# Fitting a minibinder to YjbR

This site on the YjbR protein from Actinomycetes poses a mixed chemical problem. Aromatic and methionine side chains lie among hydroxyl groups and charges of both signs, so a binder has to cover nonpolar surface while compensating polar groups for the water they lose.

Target sequence: MATTPDDVRAVALALPEATERPAWDMACLRVRDKVFASMPPGEGWVAIRLAPGENAELAAERPAVFSVPHHYRNSAMVVVDLSAVERGELAELLTEAWRQRAPARLRAAFDVGEFTAGS

Starting minibinder, 63 residues: MNVDLRAMTPEQVMEFIRELMELFPEDREELRPLGYAAVLAADVPDELDALLRDVREVVERNQ

Modelled complex:
């Protein structure tokens, strides 16, 4: 089933201390003011910051879903096609992007909560 | 080149790219993804520096 920008918001804003504050015509999802995902309105994709090199690996492995456009080649960003990505996978990617930007104390508190709540 | 892009804050870089899109409509589609990338690179100096090389190339070919 296709995902939407509202699905991105629903997942990301549930993460600890996540906020939305736009920049440069994009909806930007932030933790402690650092952007971990962004969406221009009406485009049908979300840019997600990953660990260095992971973006290229995803794009090589599944180019129908993930891409790294030429002008982003020196960044840790991956473009995710919202019509192609599965909802559960989108949630995992957004959570990982949040983890890359969130301070260690916040990540540790999140991990304890997830473990305690079960799977 | 008279513009020192390395002295600019990330916010100034974003605004500069927007101004370039207005000045050079034929390059808008090349510039737009650079603006998107600048937002994500704002707190990562090495990524911002690399991005600015691409921005400079657009400026120089329109001189």
């Amino acid at each position: 089933m296709a995902t939407t920008p509202d699905d991105v918001r629903a997942v990301a804003l549930a993460l600890p201390e996540a906020t939305e504050r736009p920049a440069w015509d994009m909806a930007c999802l932030r933790v402690r003011d650092k952007v971990f995902a962004s969406m221009p309105p009406g485009e049908g994709w979300v840019a997600i910051r990953l660990a260095p090199g992971e973006n290229a690996e995803l794009a090589a492995e599944r180019p129908a879903v993930f891409s790294v456009p030429h002008h982003y080649r020196n960044s840790a960003m991956v473009v995710v096609d919202l019509s192609a990505v599965e909802r559960g996978e989108l949630a995992e990617l957004l959570t990982e992007a949040w983890r890359q930007r969130a301070p260690a104390r916040l990540r540790a508190a999140f991990d304890v909560g997830e473990f305690t709540a079960g799977s | 080149m008279n513009v020192d892009l390395r002295a600019m804050t990330p916010e100034q870089v974003m605004e500069f790219i927007r101004e370039l899109m207005e000045l050079f409509p034929e390059d808008r589609e090349e510039l737009r993804p650079l603006g998107y990338a600048a937002v994500l690179a704002a707190d990562v100096p090495d990524e911002l520096d690399a991005l600015l090389r691409d921005v400079r190339e657009v400026v120089e070919r329109n001189q």

In the starting complex, binder helix 1 lay against target Trp24, helix 2 crossed the middle of the site, and the following loop and helix 3 faced target Arg49, Arg73 and Arg101. All structures here were generated by modelling, and the effects on binding were predicted from them, not measured. Each design was built on the best design so far, and its mutations were carried forward only if the prediction improved.

## L23R/D46E

Neither Leu23 in binder helix 1 nor Asp46 in helix 3 made a lasting contact with the target. Computed binding stayed about the same. The new side chains also remained out of contact, which probably explains the indifference.

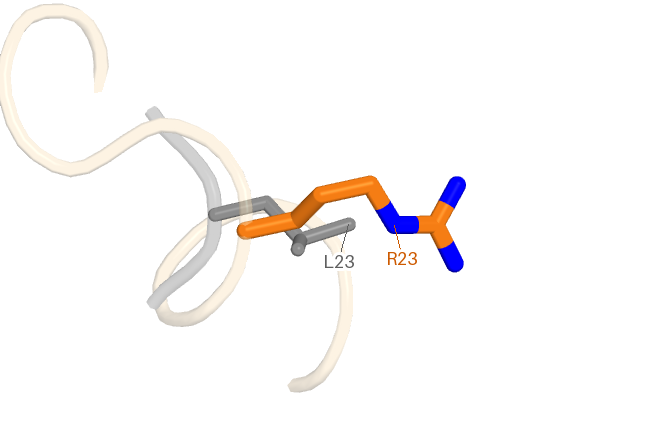
The L23R site, with the old side chain gray and the new one orange; target residues, blue in close-ups, are too distant to be drawn here. In every panel, a dashed line is a polar contact in that particular model; the discussion ignores those that don't recur across predictions.

## G35P/D43L

Binder Gly35, in helix 2, grazed target Trp24, while the loop residue Asp43 rested against target Lys34 and formed a salt bridge with Arg101. The modelled interface deteriorated sharply. The binder could not be placed reliably, leaving no new contacts to interpret. Proline may have distorted the helix, although leucine also removed a charge from a basic neighbourhood.

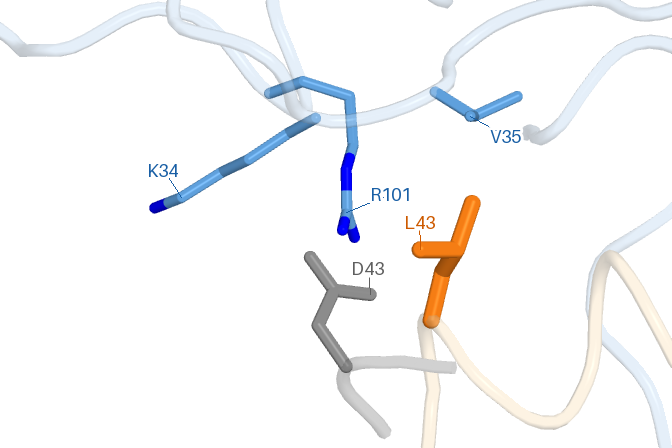
D43L with target Lys34, Val35 and Arg101.

## M14A/D54E

In binder helix 1, Met14 lay against target Trp24 and hydrogen-bonded to it through the backbone; Asp54 in helix 3 paired with target Arg73. This design was a poorer predicted binder. Those contacts survived, and Glu54 added a hydrogen bond to target His71, so the contacts do not explain the decline.

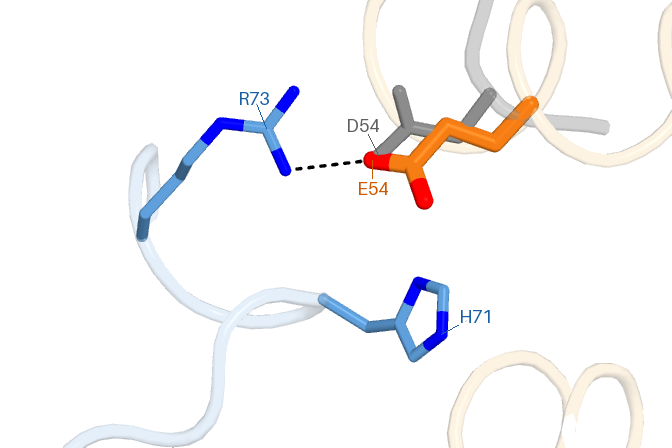
D54E with target His71 and Arg73.

## P33A/D43N

Binder Pro33, in helix 2, touched target His71 and Tyr72, and Asp43 engaged target Lys34 and Arg101. Predicted binding hardly moved. Both replacements made only glancing contacts, while binder Glu30 and Asp54 gained hydrogen bonds to target His71. The salt bridge from position 43 therefore seemed dispensable, or at least replaceable.

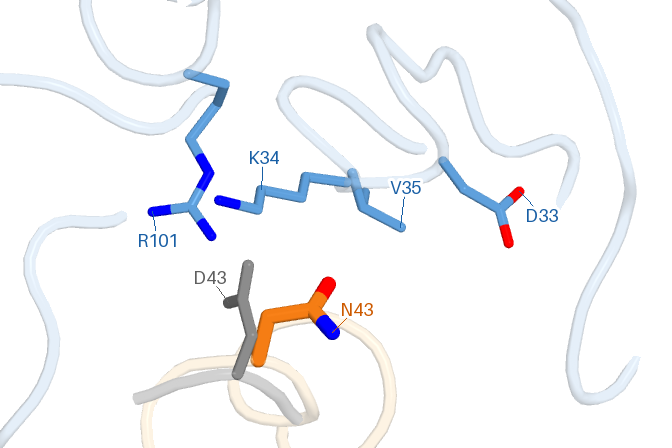
D43N with target Asp33, Lys34, Val35 and Arg101.

## L40Y/D54H

Binder Leu40 reached from helix 2 to target Val35 and Met77, with its backbone hydrogen-bonded to Arg49. Binder Asp54 was the partner of target Arg73. Computed binding went down, and the model gave no dependable arrangement of the complex. A bulky ring at position 40, the loss of the acid at 54, or both could have been responsible.

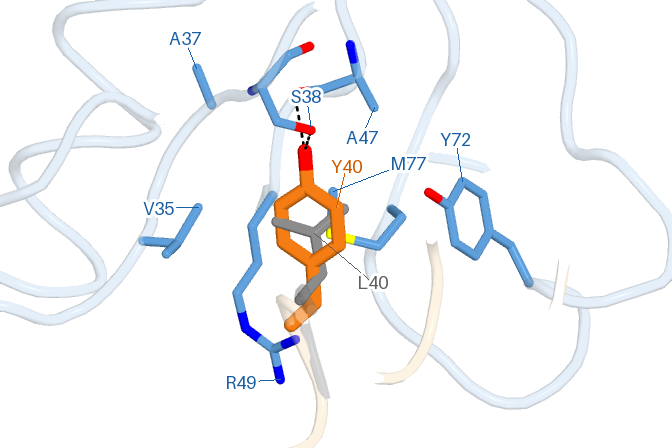
L40Y amid target Val35, Ser38, Ala47, Arg49, Tyr72 and Met77.

## P33Y/A41V

Along binder helix 2, Pro33 met target His71 and Tyr72, and Ala41 just reached target Arg49. The modelled interface was about as good as before. Tyr33 brushed target Glu43, Trp45 and Tyr72, Val41 contacted target Met77, and binder Arg32 paired with target Glu43. Such gains may have been offset by the lost backbone hydrogen bond from Leu40 to target Arg49.

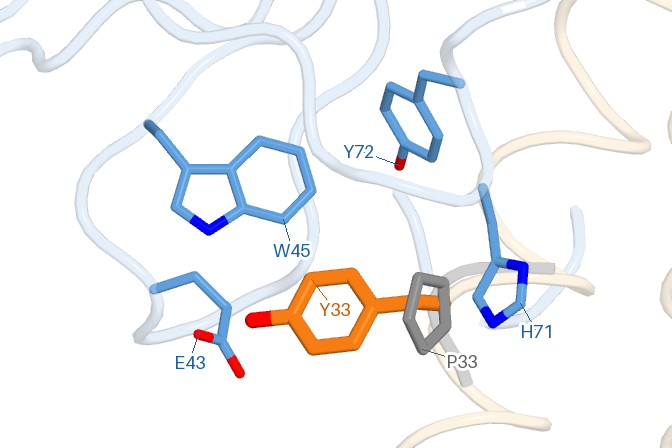
P33Y with target Glu43, Trp45, His71 and Tyr72.

## A41M/V44E

Binder Ala41 made only marginal contact with target Arg49, as did the loop residue Val44 with target Arg49 and Arg101. The mutations were predicted to boost binding, and both were carried forward.

Met41 settled against target Tyr72, and Glu44 formed a salt bridge with target Arg101. Binder Leu40 also left target Val35 and gained contact with Ser38, Ala47 and Tyr72. A longer nonpolar chain beside a ring and an acid beside arginines are both plausible gains, but their shares were not separated.

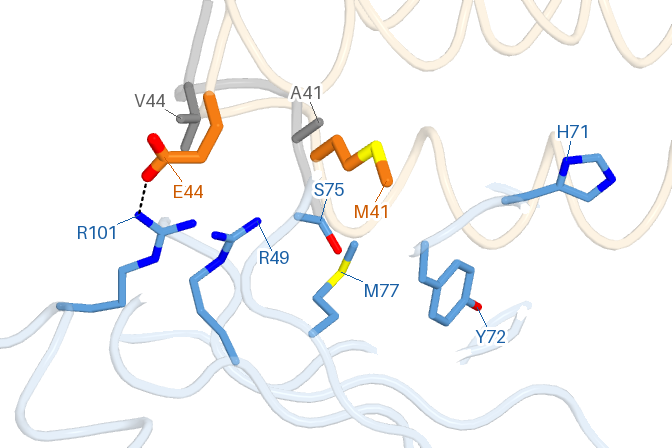
A41M/V44E with target Arg49, His71, Tyr72, Ser75, Met77 and Arg101.

## D43G/E47R

Binder Asp43 now bonded to the backbone of target Val35 as well as engaging Lys34 and Arg101. Glu47, in binder helix 3, paired with target Arg49, touched Ser75 and hydrogen-bonded to the Ala76 backbone. The modelled interface deteriorated. Gly43 lost touch with the target, and Arg47 made only a hydrogen bond to the backbone of target Asn74. Reversing a charge beside target Arg49 was a likely cost, and glycine may have loosened the loop.

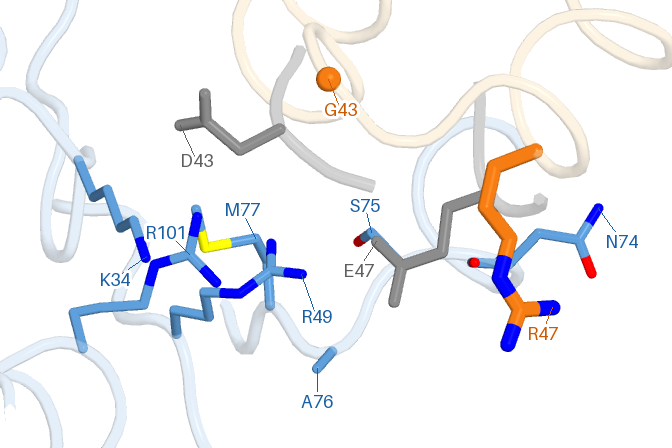
D43G/E47R with target Lys34, Arg49, Asn74, Ser75, Ala76 and Arg101.

## M21V/L40Y

Binder Met21, in helix 1, leaned on target Trp24, while Leu40 nestled among target Ser38, Ala47, Tyr72 and Met77. The result was a poorer predicted binder. Val21 still reached the tryptophan, but Tyr40 retained only target Met77 and lost the backbone bond to Arg49. Both designs containing Tyr40 had declined, suggesting that its rigid ring fitted this pocket badly.

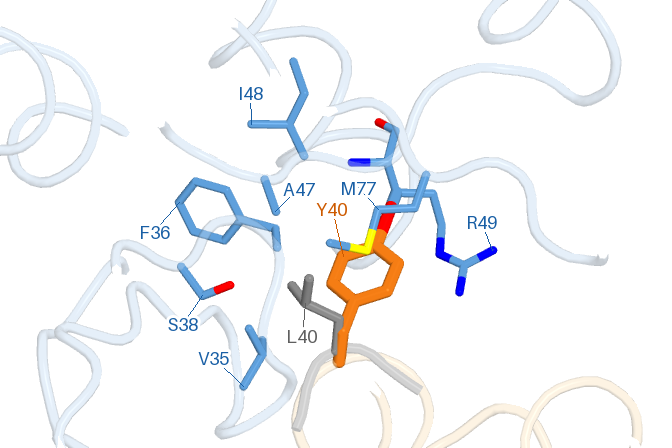
L40Y with target Val35, Ser38, Ala47, Arg49 and Met77.

## Y36E/D54S

From binder helix 2, Tyr36 spread across target Trp24, Met26, Pro40 and Trp45; Asp54 engaged target His71 and Arg73. Computed binding fell. Glu36 kept only target Trp24 and Met26, and Ser54 had no regular partner. Reduced nonpolar coverage, an acid near target Asp25 and Glu43, and the broken bridge to Arg73 could each have contributed.

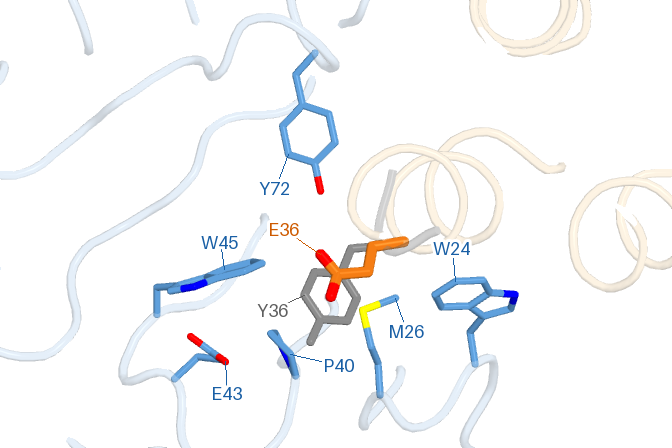
Y36E with target Trp24, Met26, Pro40, Glu43, Trp45 and Tyr72.

## G35V/A37Q

These small residues both lay in binder helix 2, Gly35 skimming target Trp24 and Ala37 contacting target Tyr72. Replacing them was predicted to diminish binding. Binder Val35 met the tryptophan, and Gln37 contacted target His71 and Tyr72, but helix 1 lost some of its hold on target Trp24 and Asp25. The cause is unclear, although valine's branching near the backbone generally suits helices poorly.

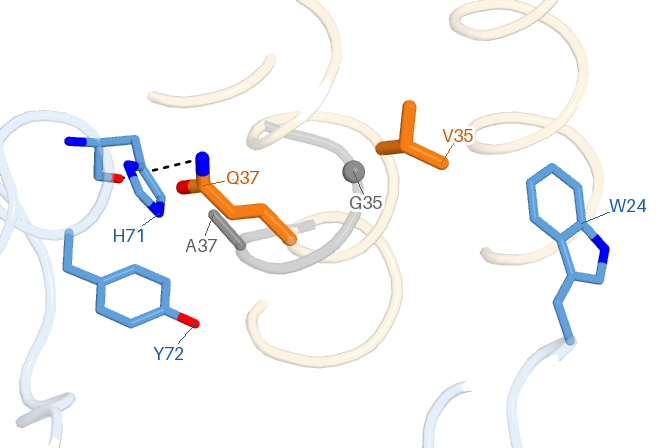
G35V/A37Q with target Trp24, His71 and Tyr72.

## V39N

Binder Val39, in helix 2, sat against target Ala23, Trp24 and Met26. With this single mutation, the modelled interface deteriorated. Asn39 only skirted target Met26, Cys28, Val35 and Ser38, and binder Arg18 lost its bridge to target Asp25. The amide probably gave up nonpolar contact without finding hydrogen bonds to repay the loss of water.

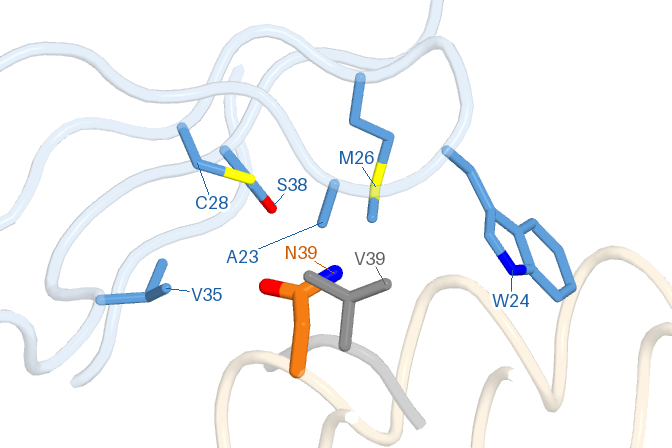
V39N with target Ala23, Trp24, Met26, Cys28, Val35 and Ser38.

## I17K/R18N

Ile17 and Arg18 of binder helix 1 both touched target Trp24, and Arg18 also paired with target Asp25. Computed binding went down. Neither replacement held on to the target, and binder Val39 also lost the tryptophan. Uncovering that large ring is a reasonable explanation, though it cannot be assigned to either mutation alone.

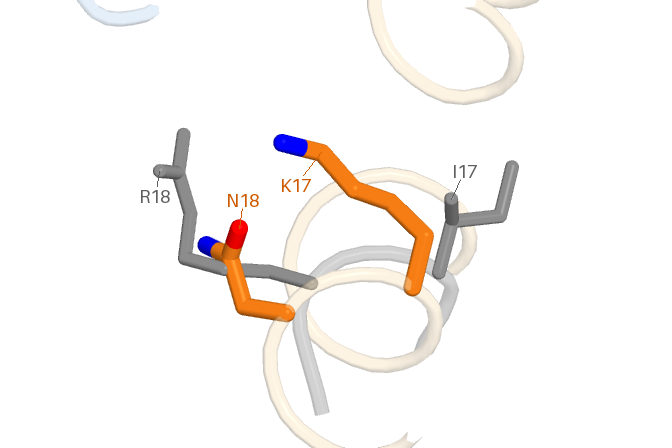
I17K/R18N, with the old binder overlaid on the new pose and no target residue near enough to draw.

## Y36W/E44H

Binder Tyr36 covered target Trp24, Met26, Pro40 and Trp45, and Glu44 bridged to target Arg101. The design was about equal to the best so far as a predicted binder. Trp36 covered the same patch and added a hydrogen bond to the backbone of target Trp24. His44 exchanged the salt bridge for a hydrogen bond to target Arg49, so gains and losses may have balanced.

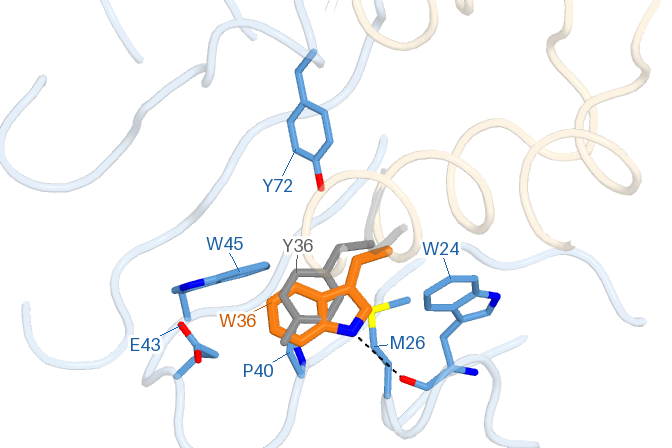
Y36W with target Trp24, Met26, Pro40, Glu43, Trp45 and Tyr72.

## F24L/Y36R

Binder Phe24, in a loop, had no persistent target contact, whereas Tyr36 occupied the patch around target Met26. Computed binding was essentially unchanged. Leu24 stayed clear of the target. Arg36 lay along target Met26 and Pro40 and formed salt bridges with Asp25 and Glu43, apparently making up for the missing ring with complementary charge.

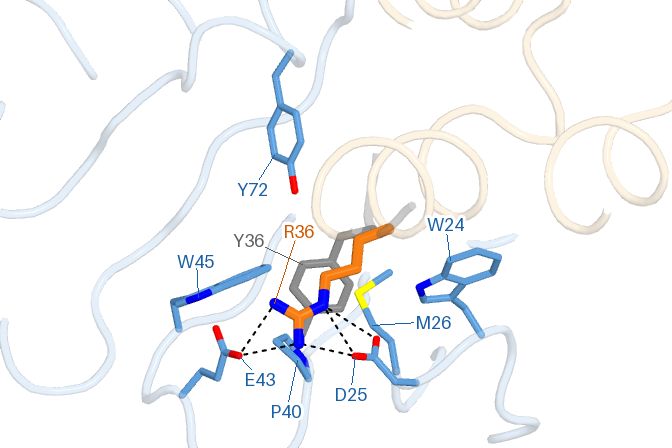
Y36R with target Trp24, Asp25, Met26, Pro40, Glu43 and Trp45.

## L40N

Binder Leu40 occupied the pocket lined by target Ser38, Ala47, Tyr72 and Met77. The modelled interface improved, and L40N joined A41M/V44E in the best design so far.

Asn40 hydrogen-bonded to target Ser38 and Tyr72 while preserving contact with Met77 and the backbone bond to Arg49. The pocket had accommodated leucine, but its hydroxyl groups seemingly preferred a polar partner. Unlike asparagine at binder position 39, this one found groups to bond with.

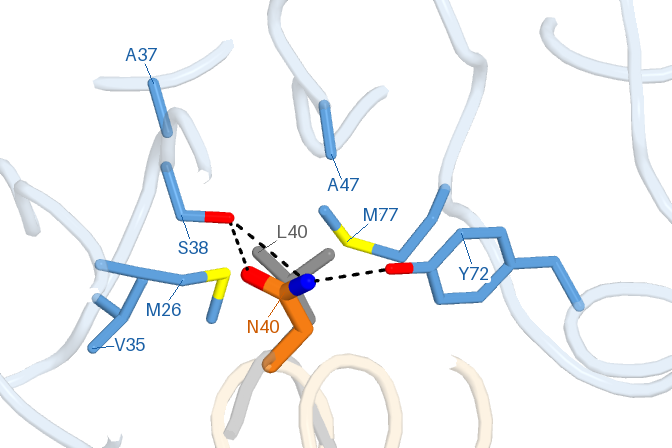
L40N with target Met26, Val35, Ser38, Ala47, Tyr72 and Met77.

## G35L/N40E

Binder Gly35 scarcely reached target Trp24, and Asn40 bonded to target Ser38 and Tyr72. This design was a better predicted binder, so both mutations were kept.

Leu35 rested on the tryptophan, while binder Ile17 and Met21 lost contact with it. Glu40 preserved the hydrogen bonds and fitted against target Met26, Ser38, Tyr72 and Met77. Its extra reach may have helped, as may leucine, which suits a helix better than the proline or valine tried earlier.

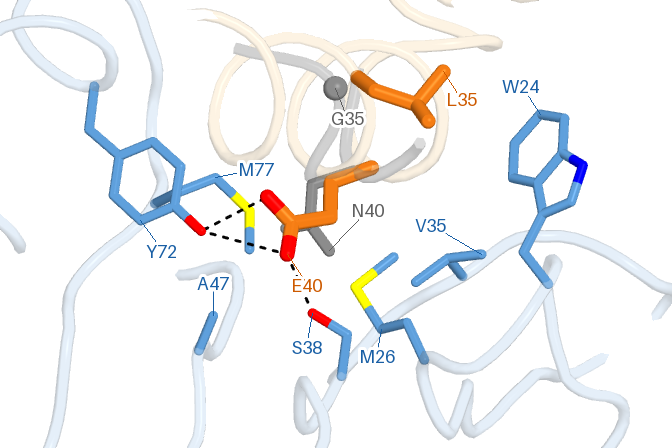
G35L/N40E with target Trp24, Met26, Ser38, Tyr72 and Met77.

## E40R/A50G

Binder Glu40 was hydrogen-bonded within the pocket, and Ala50 in helix 3 touched target Asn74. Computed binding dropped steeply. Arg40 still bonded to target Ser38 and Tyr72, and Gly50 lost its contact, changes that hardly account for so large a fall. Burying a positive charge near target Arg49 may have been costly, and glycine may have destabilized the helix.

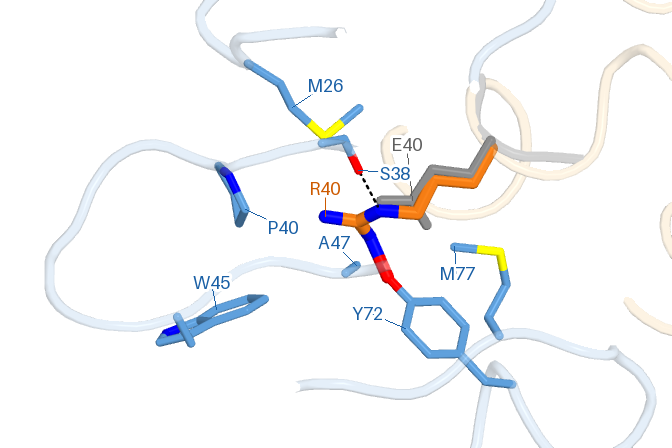
E40R with target Met26, Ser38, Trp45, Ala47, Tyr72 and Met77.

## M14Q/P33Y

By this stage binder Met14 touched target Trp24 without a hydrogen bond, and Pro33 only grazed target His71. Computed binding went up, and both mutations were retained.

Gln14 kept the tryptophan contact and added a hydrogen bond to it. Tyr33 bonded to target Glu43 and lay against Trp45 and His71, while binder Arg32 paired with target Glu43. P33Y had made little difference alongside A41V, so the gain could reflect Gln14, a closer fit of the tyrosine in this altered binder, or both.

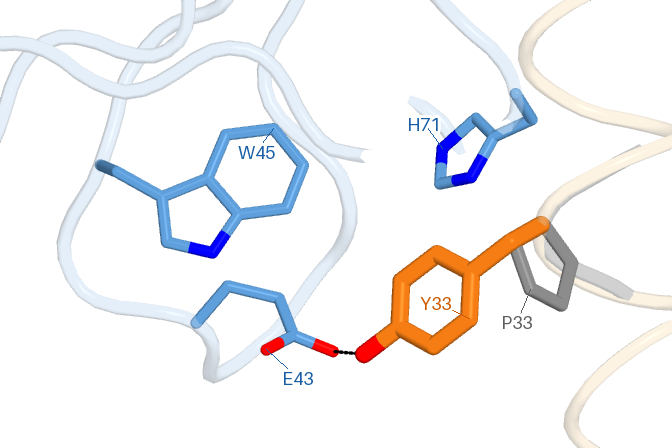
P33Y with target Glu43, Trp45 and His71.

## M14Q/P33Y/G35L/L40E/A41M/V44E

The best design overall carried these mutations relative to the start. It was a far better predicted binder, and its interface was modelled with confidence.

Final sequence: MNVDLRAMTPEQVQEFIRELMELFPEDREELRYLLYAAVEMADEPDELDALLRDVREVVERNQ

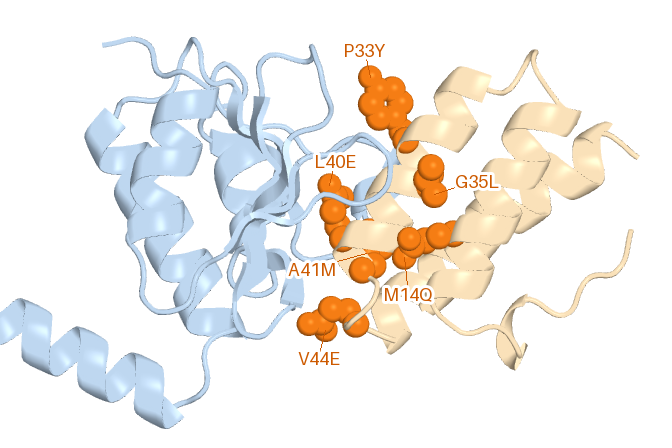
The whole final complex, with the target pale blue, the binder pale orange and side chains that differ from the start as orange spheres.

## What YjbR asks of a binder

The predictions favored an interface centred on binder helix 2. Position 40 did best with a moderately sized polar side chain, asparagine or glutamate, able to bond to target Ser38 and Tyr72. Its neighbour at 39 preferred nonpolar valine to asparagine against target Ala23 and Met26. This contrast is the firmest lesson, because L40N and V39N were each tested alone.

Evidence from paired mutations favored covering target Trp24 with binder Leu35 and Gln14, placing Met41 against target Tyr72, and setting Tyr33 beside target Glu43 and Trp45. Binder position 36 accepted a large aromatic residue or arginine. Acids at binder positions 44, 47 and 54 matched target Arg101, Arg49 and Arg73 respectively, although histidine was tolerated at 44.

The predictions disfavored designs with tyrosine or arginine at binder position 40, proline or valine at 35, glutamate at 36, a positive charge at 47, or replacements of Asp54 or the Ile17 and Arg18 pair. All of those changes came with a second mutation, so they are cautions rather than isolated effects. Overall, the models favored keeping the target's exposed rings covered and placing polar groups where a partner was within reach.